The target was a thioesterase family protein from Puniceicoccales.

Target sequence: MSKTSQHTYRRRVEFSETDMAGIVHFSNFFRWMEAAEASLFRDLSIPLFQISGDHHGGWPRVRASCSYHAPIYFEDEVEIKLSIKAIKIRAIEYAFRFYKVTESDKQHIASGEMTTVFARKAKEDGKLESMSIPKELLDQIEDASPEALKA

Starting binder sequence: MRYTIRRSNGRRTLELRIDVASEAAAWDAADRMSRRIMRFILRAPGPTASITLEGDTVTLVASVPESSDSDLLEALFDDLAREFAGLDDDDR

A model of the two together, with the target as the first chain:
């Protein structure tokens, strides 16, 4: 079974995501990273947030970062390439490259990183505890190669 | 608010760190920082910037080539200092 190390998510910049000059607020890049993660899990048919029976599981972010290289504007089409940078026992490190896309060109405009930890509610006190990544996910994903992280 | 300005590898770099009380405050700080970054630094070739959220800390790193207009980084710092002046009072 072939494993996934990268995922592509596309969207158009909405008016509500920009300032008066039509330039995207930086905080939206973090929301776009979350959307790309959700898109990956959907593609793998694995629930990102699990509420079933006695257990509630999720992937809280413990670190997020974004570096800006060029502005993007209202109506621009953005492609977000998510790469799995590292799979740890209880955590996944993601890398993101953001591109402004036109019919003839793709311009690298930003880079991001996000670390999530698999966690479930403890049955007795309801606190979240980090736990080992489910096998169901581990069977479907792998680290991206260094060459793939550059693209 | 804590900050440093340094020179390295032909660039001048501002690092600014703000401690926040909640995730909502972290997002608010990041949004306010991004408005300043976009208008002053990322509109010209050469400058770079990043914002990192981790724990209770939001960190902005902004960098310009030494050959760039030296006022860009100072103008950004002045704007950020005014924007986040209240956090210094809260932190003390």
């Amino acid at each position: 079974m072939s494993k996934t190390s990268q995922h592509t998510y596309r969207r158009r910049v909405e008016f509500s995501e920009t300032d008066m000059a039509g330039i995207v607020h930086f905080s939206n890049f973090f929301r776009w990273m979350e959307a790309a993660e959700a898109s990956l899990f959907r593609d793998l048919s694995i629930p990102l947030f699990q509420i079933s029976g006695d257990h509630h599981g999720g992937w809280p972010r413990v670190r997020a970062s974004c570096s800006y290289h060029a502005p993007i504007y209202f109506e621009d089409e953005v492609e977000i390439k998510l790469s799995i940078k590292a799979i740890k026992i209880r955590a996944i490190e993601y890398a993101f490259r953001f591109y402004k896309v036109t019919e003839s060109d793709k311009q690298h405009i930003a880079s991001g990183e996000m670390t999530t930890v698999f966690a479930r509610k403890a049955k007795e006190d309801g606190k979240l505890e980090s736990m080992s990544i489910p096998k169901e996910l581990l069977d479907q994903i792998e680290d991206a190669s260094p060459e793939a992280l550059k693209a | 608010m804590r900050y440093t300005i340094r020179r390295s590898n032909g660039r001048r770099t501002l690092e600014l760190r703000i401690d926040v009380a909640s995730e909502a405050a972290a997002w608010d700080a990041a949004d306010r920082m991004s408005r300043r970054i976009m208008r002053f630094i990322l509109r010209a070739p050469g400058p770079t910037a990043s914002i990192t959220l981790e724990g209770d800390t939001v960190t902005l790193v902004a960098s310009v080539p030494e050959s760039s207009d030296s006022d860009l980084l100072e103008a950004l710092f002045d704007d950020l200092a005014r924007e986040f002046a209240g956090l210094d009072d809260d932190d003390r």

All structures and binding effects described here were predicted by computer, not measured in experiments.

Round 1 gave the binder tyrosine in place of Trp27 and phenylalanine in place of Met38, both in its first helix, and serine in place of Thr48 in its third strand. On the target, Trp27 had rested against Phe30 and Arg61, Met38 had lain against Ile23 and Tyr68, and Thr48 had grazed Tyr68. The mutations were expected to make little difference, so the starting design remained the incumbent, the best so far. Tyr27 kept the target's Phe30 and hydrogen-bonded to its Glu34 and Arg61, Phe38 additionally reached its Pro71, and Ser48 made no lasting contact. The new rings probably filled much the same space as the old side chains.

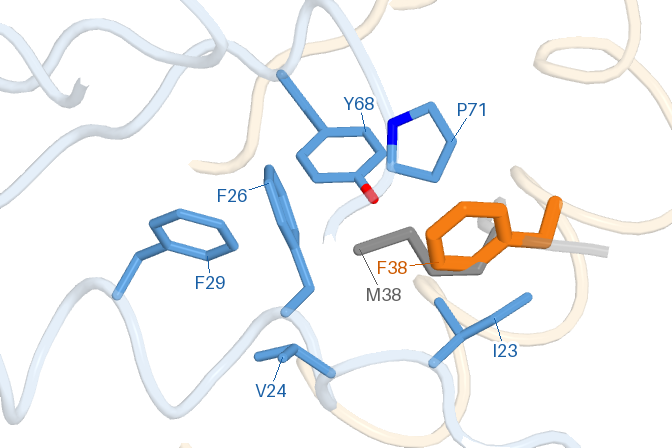
Phenylalanine (orange) in place of binder Met38 (gray), with target residues including Ile23, Tyr68 and Pro71 in blue. These views use one predicted model apiece and draw its polar contacts as dashes; only those that persist from model to model count as bonds in the text.

Round 2 tried serine in place of Glu23, phenylalanine in place of Trp27 and valine in place of Leu42 in that helix, with glutamate in place of Ile51 in the strand. Ile51 had packed against the target's Phe26, while Glu23 and Leu42 had brushed its Arg61 and Pro71, respectively. This set was expected to hurt and was dropped. Glu51 kept the backbone hydrogen bond to target Cys66 and bonded to Tyr68, but left Phe26. Since Phe27 preserved the tryptophan's contacts, a charge beside the target's aromatic rings seemed the likelier cost.

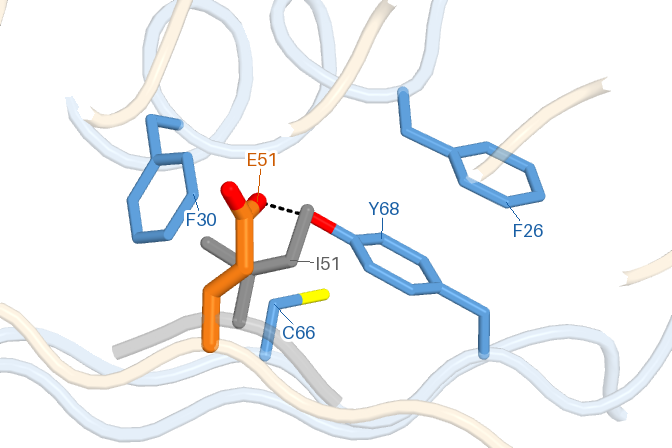
Glutamate in place of binder Ile51, with target Phe26, Phe30, Cys66 and Tyr68.

Round 3 introduced glutamine in place of Ala26 in the helix, and histidine in place of Ser50 and methionine in place of Ile51 in the strand. Ala26 had lacked a stable partner, Ser50 had touched target Ser67, and Ile51 target Phe26. Together they were expected to help, and this design became the incumbent. Gln26 hydrogen-bonded to target Arg61, His50 bonded to target Ser67 and the Cys66 backbone, and Met51 lay against target Phe30 and Tyr68. The binder's Asp31 also gained a salt bridge to target Arg31. Both the added polar bonds and methionine's flexible fit among the rings may have contributed.

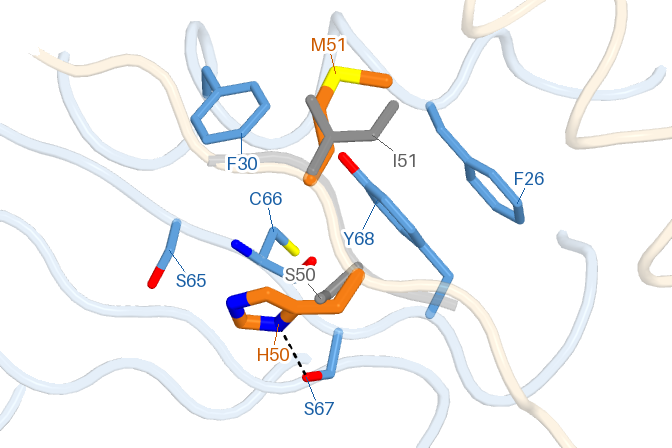
Methionine in place of binder Ile51 and histidine in place of Ser50, with target Phe30, Cys66, Ser67 and Tyr68.

In round 4, the binder received aspartate in place of Asn9, a loop residue without target contacts, and valine in place of Leu42, which had leaned on target Pro71. No appreciable change was expected, and the incumbent stayed. The shorter Val42 only skimmed target Ile23, but neighboring Ile41 picked up target Tyr68, perhaps in compensation.

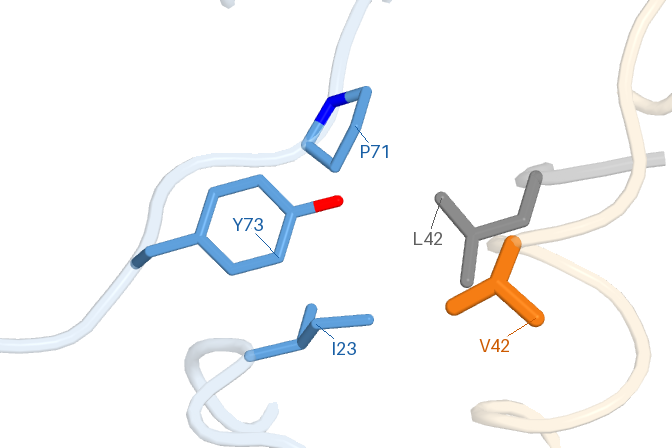
Valine in place of binder Leu42, with target Ile23, Pro71 and Tyr73.

Round 5 put serine in place of both Ala30 and Ala49, glutamine in place of Leu53 and arginine in place of Glu54. Helical Ala30 had grazed target Ser27. Along the strand, Ala49 had paired with the backbone of target Tyr68, Leu53 had covered target Phe30, and Glu54 had formed a salt bridge with target Arg63. The combination was expected to hurt and was discarded. Backbone pairing survived, but Arg54 set a positive charge beside Arg63, and Gln53 brought a polar amide against Phe30. Charge repulsion and poorer nonpolar packing plausibly outweighed a new hydrogen bond from Gln53 to target Arg61.

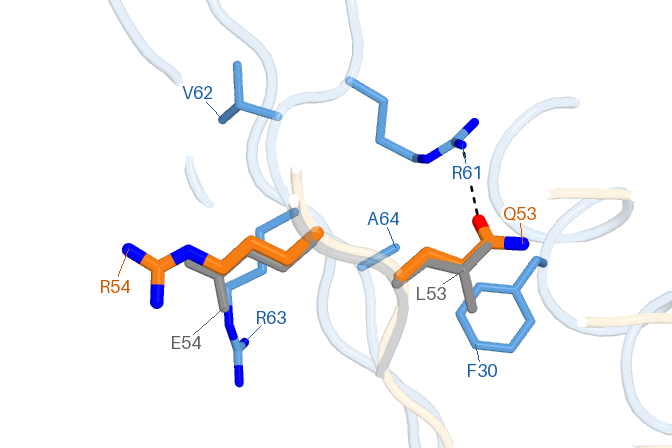
Glutamine in place of binder Leu53 and arginine in place of Glu54, with target Phe30, Arg61 and Arg63.

Round 6 combined alanine in place of Gln26, leucine in place of Ile41, valine in place of Leu42 and serine in place of His50. On the target, Gln26 had bonded to Arg61 and His50 to Cys66 and Ser67, while helix residues Ile41 and Leu42 had touched Phe26 and Pro71. Expected to hurt, these mutations were not kept. Val42 reached the target's Ile23 and Pro71, but Ala26 and Ser50 made none of their predecessors' hydrogen bonds, and binder Glu23 lost its salt bridge to Arg61. The thinner polar network was a likely cause.

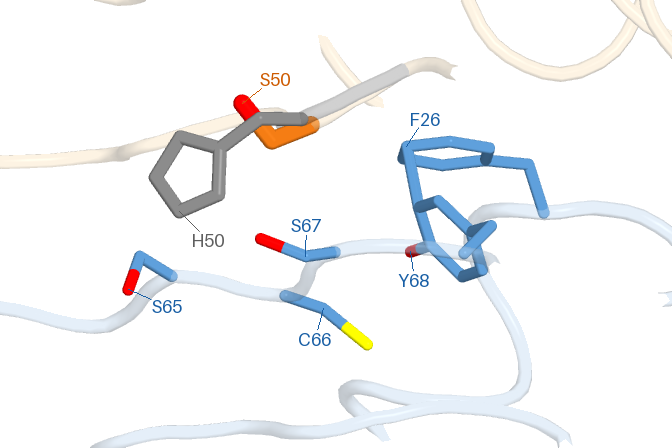
Serine in place of binder His50, with target Ser65, Cys66, Ser67 and Tyr68.

Round 7 changed only the helix, with phenylalanine in place of Ser34, asparagine in place of Arg35 and isoleucine in place of Leu42. Ser34 had nestled against target Phe26 and hydrogen-bonded to Ser27, while Arg35 had touched target His25 and Leu42 target Pro71. The trio was expected to hurt badly and was rejected. Phe34 met His25 and Phe26 but lost the bond to Ser27, Asn35 scarcely reached His25, and binder Asp31 lost its salt bridge. A bulky ring at such close quarters may have displaced the helix.

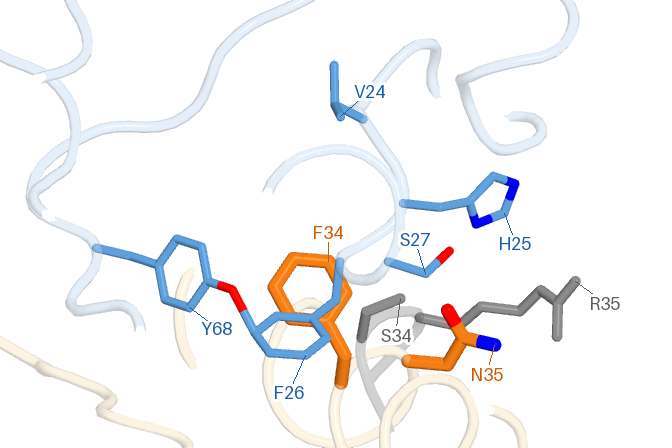
Phenylalanine in place of binder Ser34 and asparagine in place of Arg35, with target His25, Phe26 and Ser27.

Round 8 tested methionine in place of Glu23, glutamate in place of Asp31, alanine in place of Ser34 and phenylalanine in place of Pro47, a loop residue with no regular partner. Glu23 and Asp31 had paired with the target's Arg61 and Arg31, and both Asp31 and Ser34 had hydrogen-bonded to its Ser27. These changes were expected to hurt greatly, leaving the incumbent in place. Glu31 retained its salt bridge, but Met23 could not form one, and neither Glu31 nor Ala34 bonded to Ser27. That serine appeared to need polar partners of just the right length.

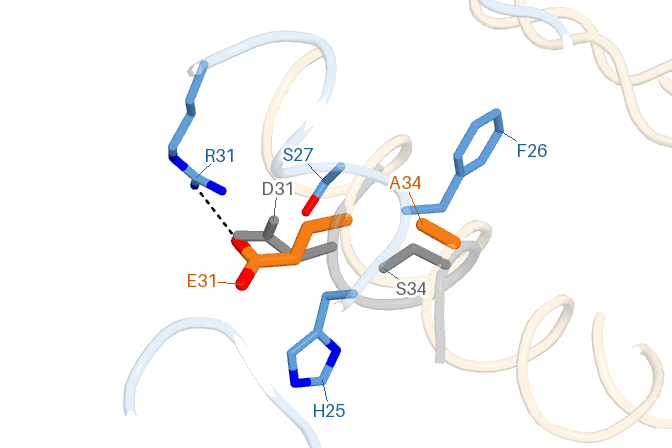
Alanine in place of binder Ser34 and glutamate in place of Asp31, with target Phe26, Ser27 and Arg31.

Round 9 brought aspartate in place of Gln26, lysine in place of Ala30 and aspartate in place of Glu54. The old residues had, in turn, bonded to the target's Arg61, brushed its Ser27 and paired with its Arg63. The set was expected to hurt severely and was abandoned. The binder could not be placed reliably on the target, so no contacts explained the result. Conceivably the aspartates were too short, or the lysine crowded an already positive surface.

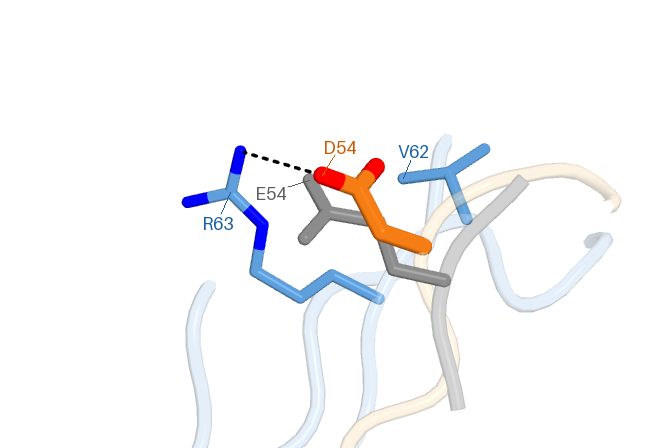
Aspartate in place of binder Glu54, with target Val62 and Arg63.

Round 10 used asparagine in place of Glu23, glutamate in place of Asp31, isoleucine in place of Arg35 and phenylalanine in place of Ala49. The original acids had bridged to target Arg61 and Arg31, Arg35 had rested on target His25, and Ala49 had bonded to the backbone of target Tyr68. This was expected to hurt, and the incumbent held. Phe49 added packing against target Phe26 and Tyr68, and Ile35 kept His25, but the salt bridges and the hydrogen bonds to target Ser27 disappeared. Extra nonpolar contact apparently could not repay those losses.

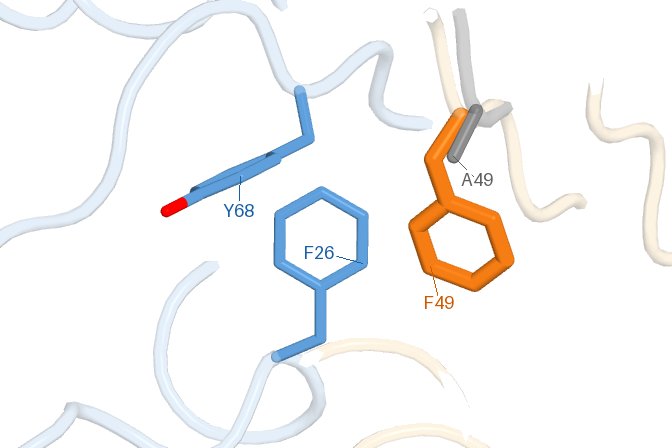
Phenylalanine in place of binder Ala49, with target Phe26 and Tyr68.

Round 11 put tryptophan in place of both Glu23 and Ile37 in the helix, with tyrosine in place of Ala49 and isoleucine in place of His50 in the strand. Their respective target partners had been Arg61, Phe26, Tyr68, and Cys66 with Ser67. The mutations were expected to hurt considerably and went no further. Trp37 packed against Phe26 and Tyr68, but Trp23 gave up the salt bridge and Ile50 the histidine's hydrogen bonds. Trading matched polar groups for bulk probably suited this surface poorly.

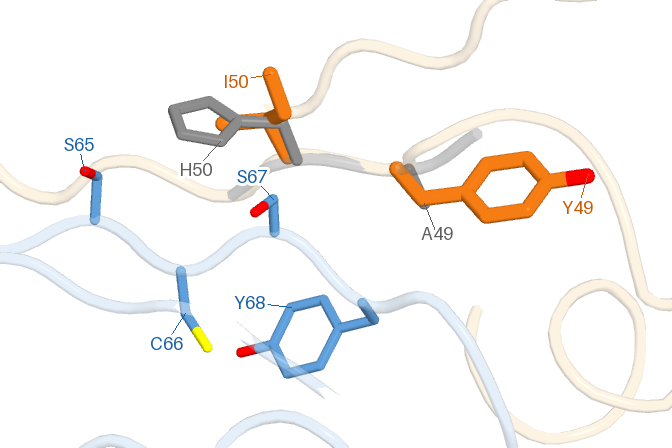
Isoleucine in place of binder His50 and tyrosine in place of Ala49, with target Cys66, Ser67 and Tyr68.

Round 12 examined phenylalanine in place of Ser34, tyrosine in place of Ile37, valine in place of Met51 and asparagine in place of Glu54. On the target, Ser34 had contacted Phe26 and Ser27, Ile37 had touched Phe26, Met51 had spanned Phe30 and Tyr68, and Glu54 had paired with Arg63. The group was expected to hurt sharply and was set aside. No trustworthy arrangement of the complex emerged, so the cause stayed uncertain, although Phe34 had also accompanied the large setback in round 7.

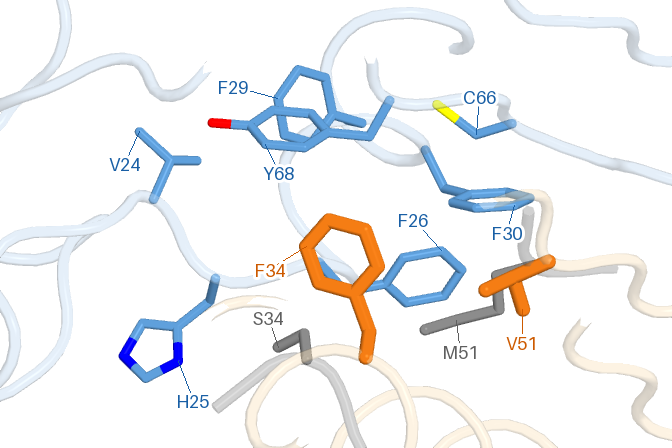
Valine in place of binder Met51 and phenylalanine in place of Ser34, with target Phe26, Phe30 and Tyr68.

Round 13 placed valine in place of Ile18 in the binder's second strand and alanine in place of Asp56 in a loop. Neither original residue had consistently touched the target. The pair was expected to be neutral and was not adopted. The replacements also stayed off the interface, and small shifts elsewhere may have canceled out, as binder Leu42 gained target Tyr68 while binder Ile37 lost target Phe26.

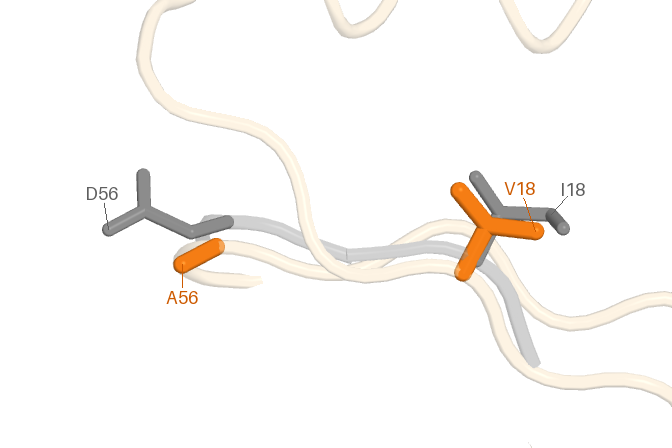
Valine in place of binder Ile18 and alanine in place of Asp56, with no target residue close enough to draw.

Round 14 joined leucine in place of Ile41, valine in place of Leu42, valine in place of Thr52 and glutamate in place of Leu72. The first three had touched the target's Phe26, Pro71 and Ser65, respectively, while Leu72, in the second helix, had no stable target contact. These mutations were expected to help, and all passed into a new incumbent. On the target, Leu41 now met Tyr68, Val42 lay against Ile23 and Pro71, and Val52 reached Arg63 as well as Ser65. Broader packing and valine's preference for strands were plausible reasons, though no mutation was isolated. Leu41 and Val42 had also appeared in round 6, so any benefit from them seemed to depend on the accompanying changes.

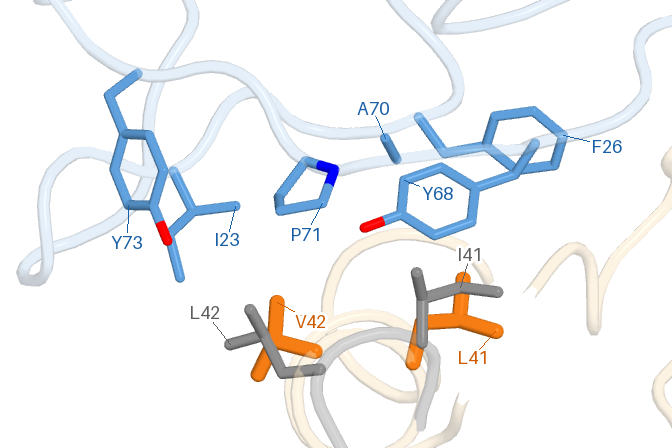
Valine in place of binder Leu42 and leucine in place of Ile41, with target Ile23, Phe26, Tyr68 and Pro71.

Round 15 tried threonine in place of Ser34, leucine in place of both Arg35 and Ala49, and asparagine in place of Leu53. Their target partners had included Ser27, His25, Tyr68 and Phe30, in that order. The changes were expected to hurt substantially and were discarded. Asn53 kept its backbone bond to target Ala64 but no longer covered Phe30, Thr34 lost Ser27, and Leu35 shifted to target Asp19. The binder's Gln26 and Asp31 also lost their bonds to target arginines. Although Leu49 added packing on Tyr68, helix and strand both seemed less well seated.

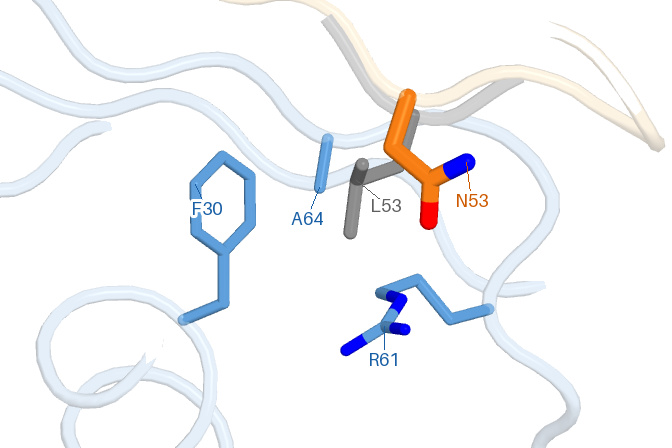
Asparagine in place of binder Leu53, with target Phe30, Arg61 and Ala64.

Round 16 introduced lysine in place of Arg36 in the binder's first helix and alanine in place of Ser70 in its second. Neither original residue had consistently touched the target. The pair was expected to help and was carried forward in the new incumbent. The replacements made no lasting target contacts either, so the interface did not explain the gain. Alanine's preference for helices might have steadied the fold.

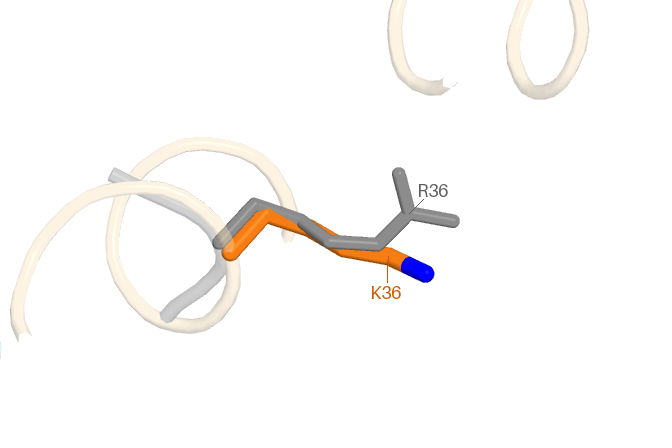
Lysine in place of binder Arg36, with no target residue close enough to draw.

Round 17 put glutamate in place of Ala21 and glycine in place of Asp91, both binder loop residues without regular target partners. They were expected neither to help nor to hurt, and the incumbent stood. The new residues remained off the interface, which probably accounted for the lack of effect.

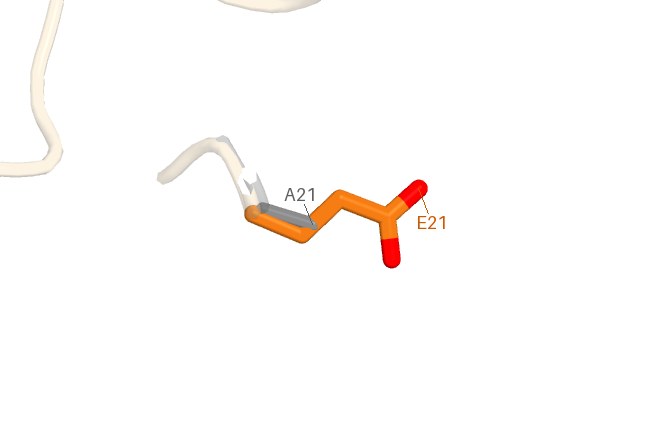
Glutamate in place of binder Ala21, with no target residue close enough to draw.

The best design overall was the incumbent from round 16: MRYTIRRSNGRRTLELRIDVASEAAQWDAADRMSRKIMRFLVRAPGPTAHMVLEGDTVTLVASVPESSDADELEALFDDLAREFAGLDDDDR

It differed from the start by Gln26, Lys36, Leu41, Val42, His50, Met51, Val52, Ala70 and Glu72. Together these were expected to help greatly, and the interface was predicted with confidence.

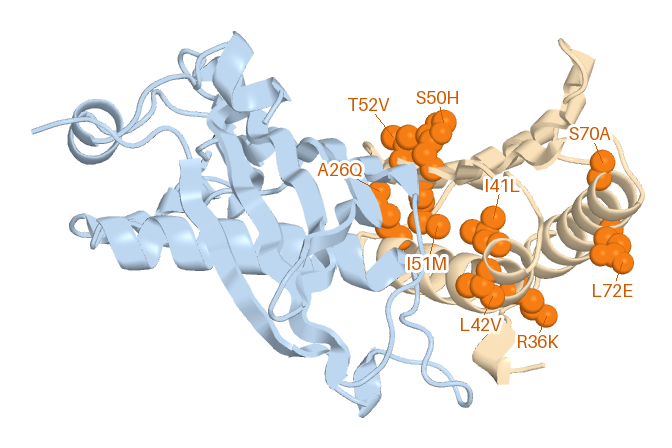
The final complex, with the target pale blue, the binder pale orange and side chains that differ from the start as orange spheres.

The predictions favored a binder that paired a strand with the target's strand and laid a helix alongside. Binder positions 49, 51 and 53 made backbone bonds to target Tyr68, Cys66 and Ala64. Nonpolar Met51 and Leu53 covered the target's Phe26 and Phe30 patch, while Met38, Leu41 and Val42 covered its Ile23, Tyr68 and Pro71. His50 arrived with a gain, although its contacts did not persist in the final model.

Around this core, the predictions favored acidic or hydrogen-bonding partners for the target's arginines: Glu23 and Gln26 for Arg61, Asp31 for Arg31, and Glu54 for Arg63. The binder also kept an aromatic ring at position 27 against target Phe30, a small serine at 34 bonded to target Ser27, Arg35 against target His25, and Arg39 paired with target Asp19. The changes to avoid, all inferred from combined mutations, were replacing binder Ser34, lengthening Asp31, putting polar side chains at 51 or 53, shortening Glu54 or changing its charge, and giving up hydrogen bonds and salt bridges for bulk.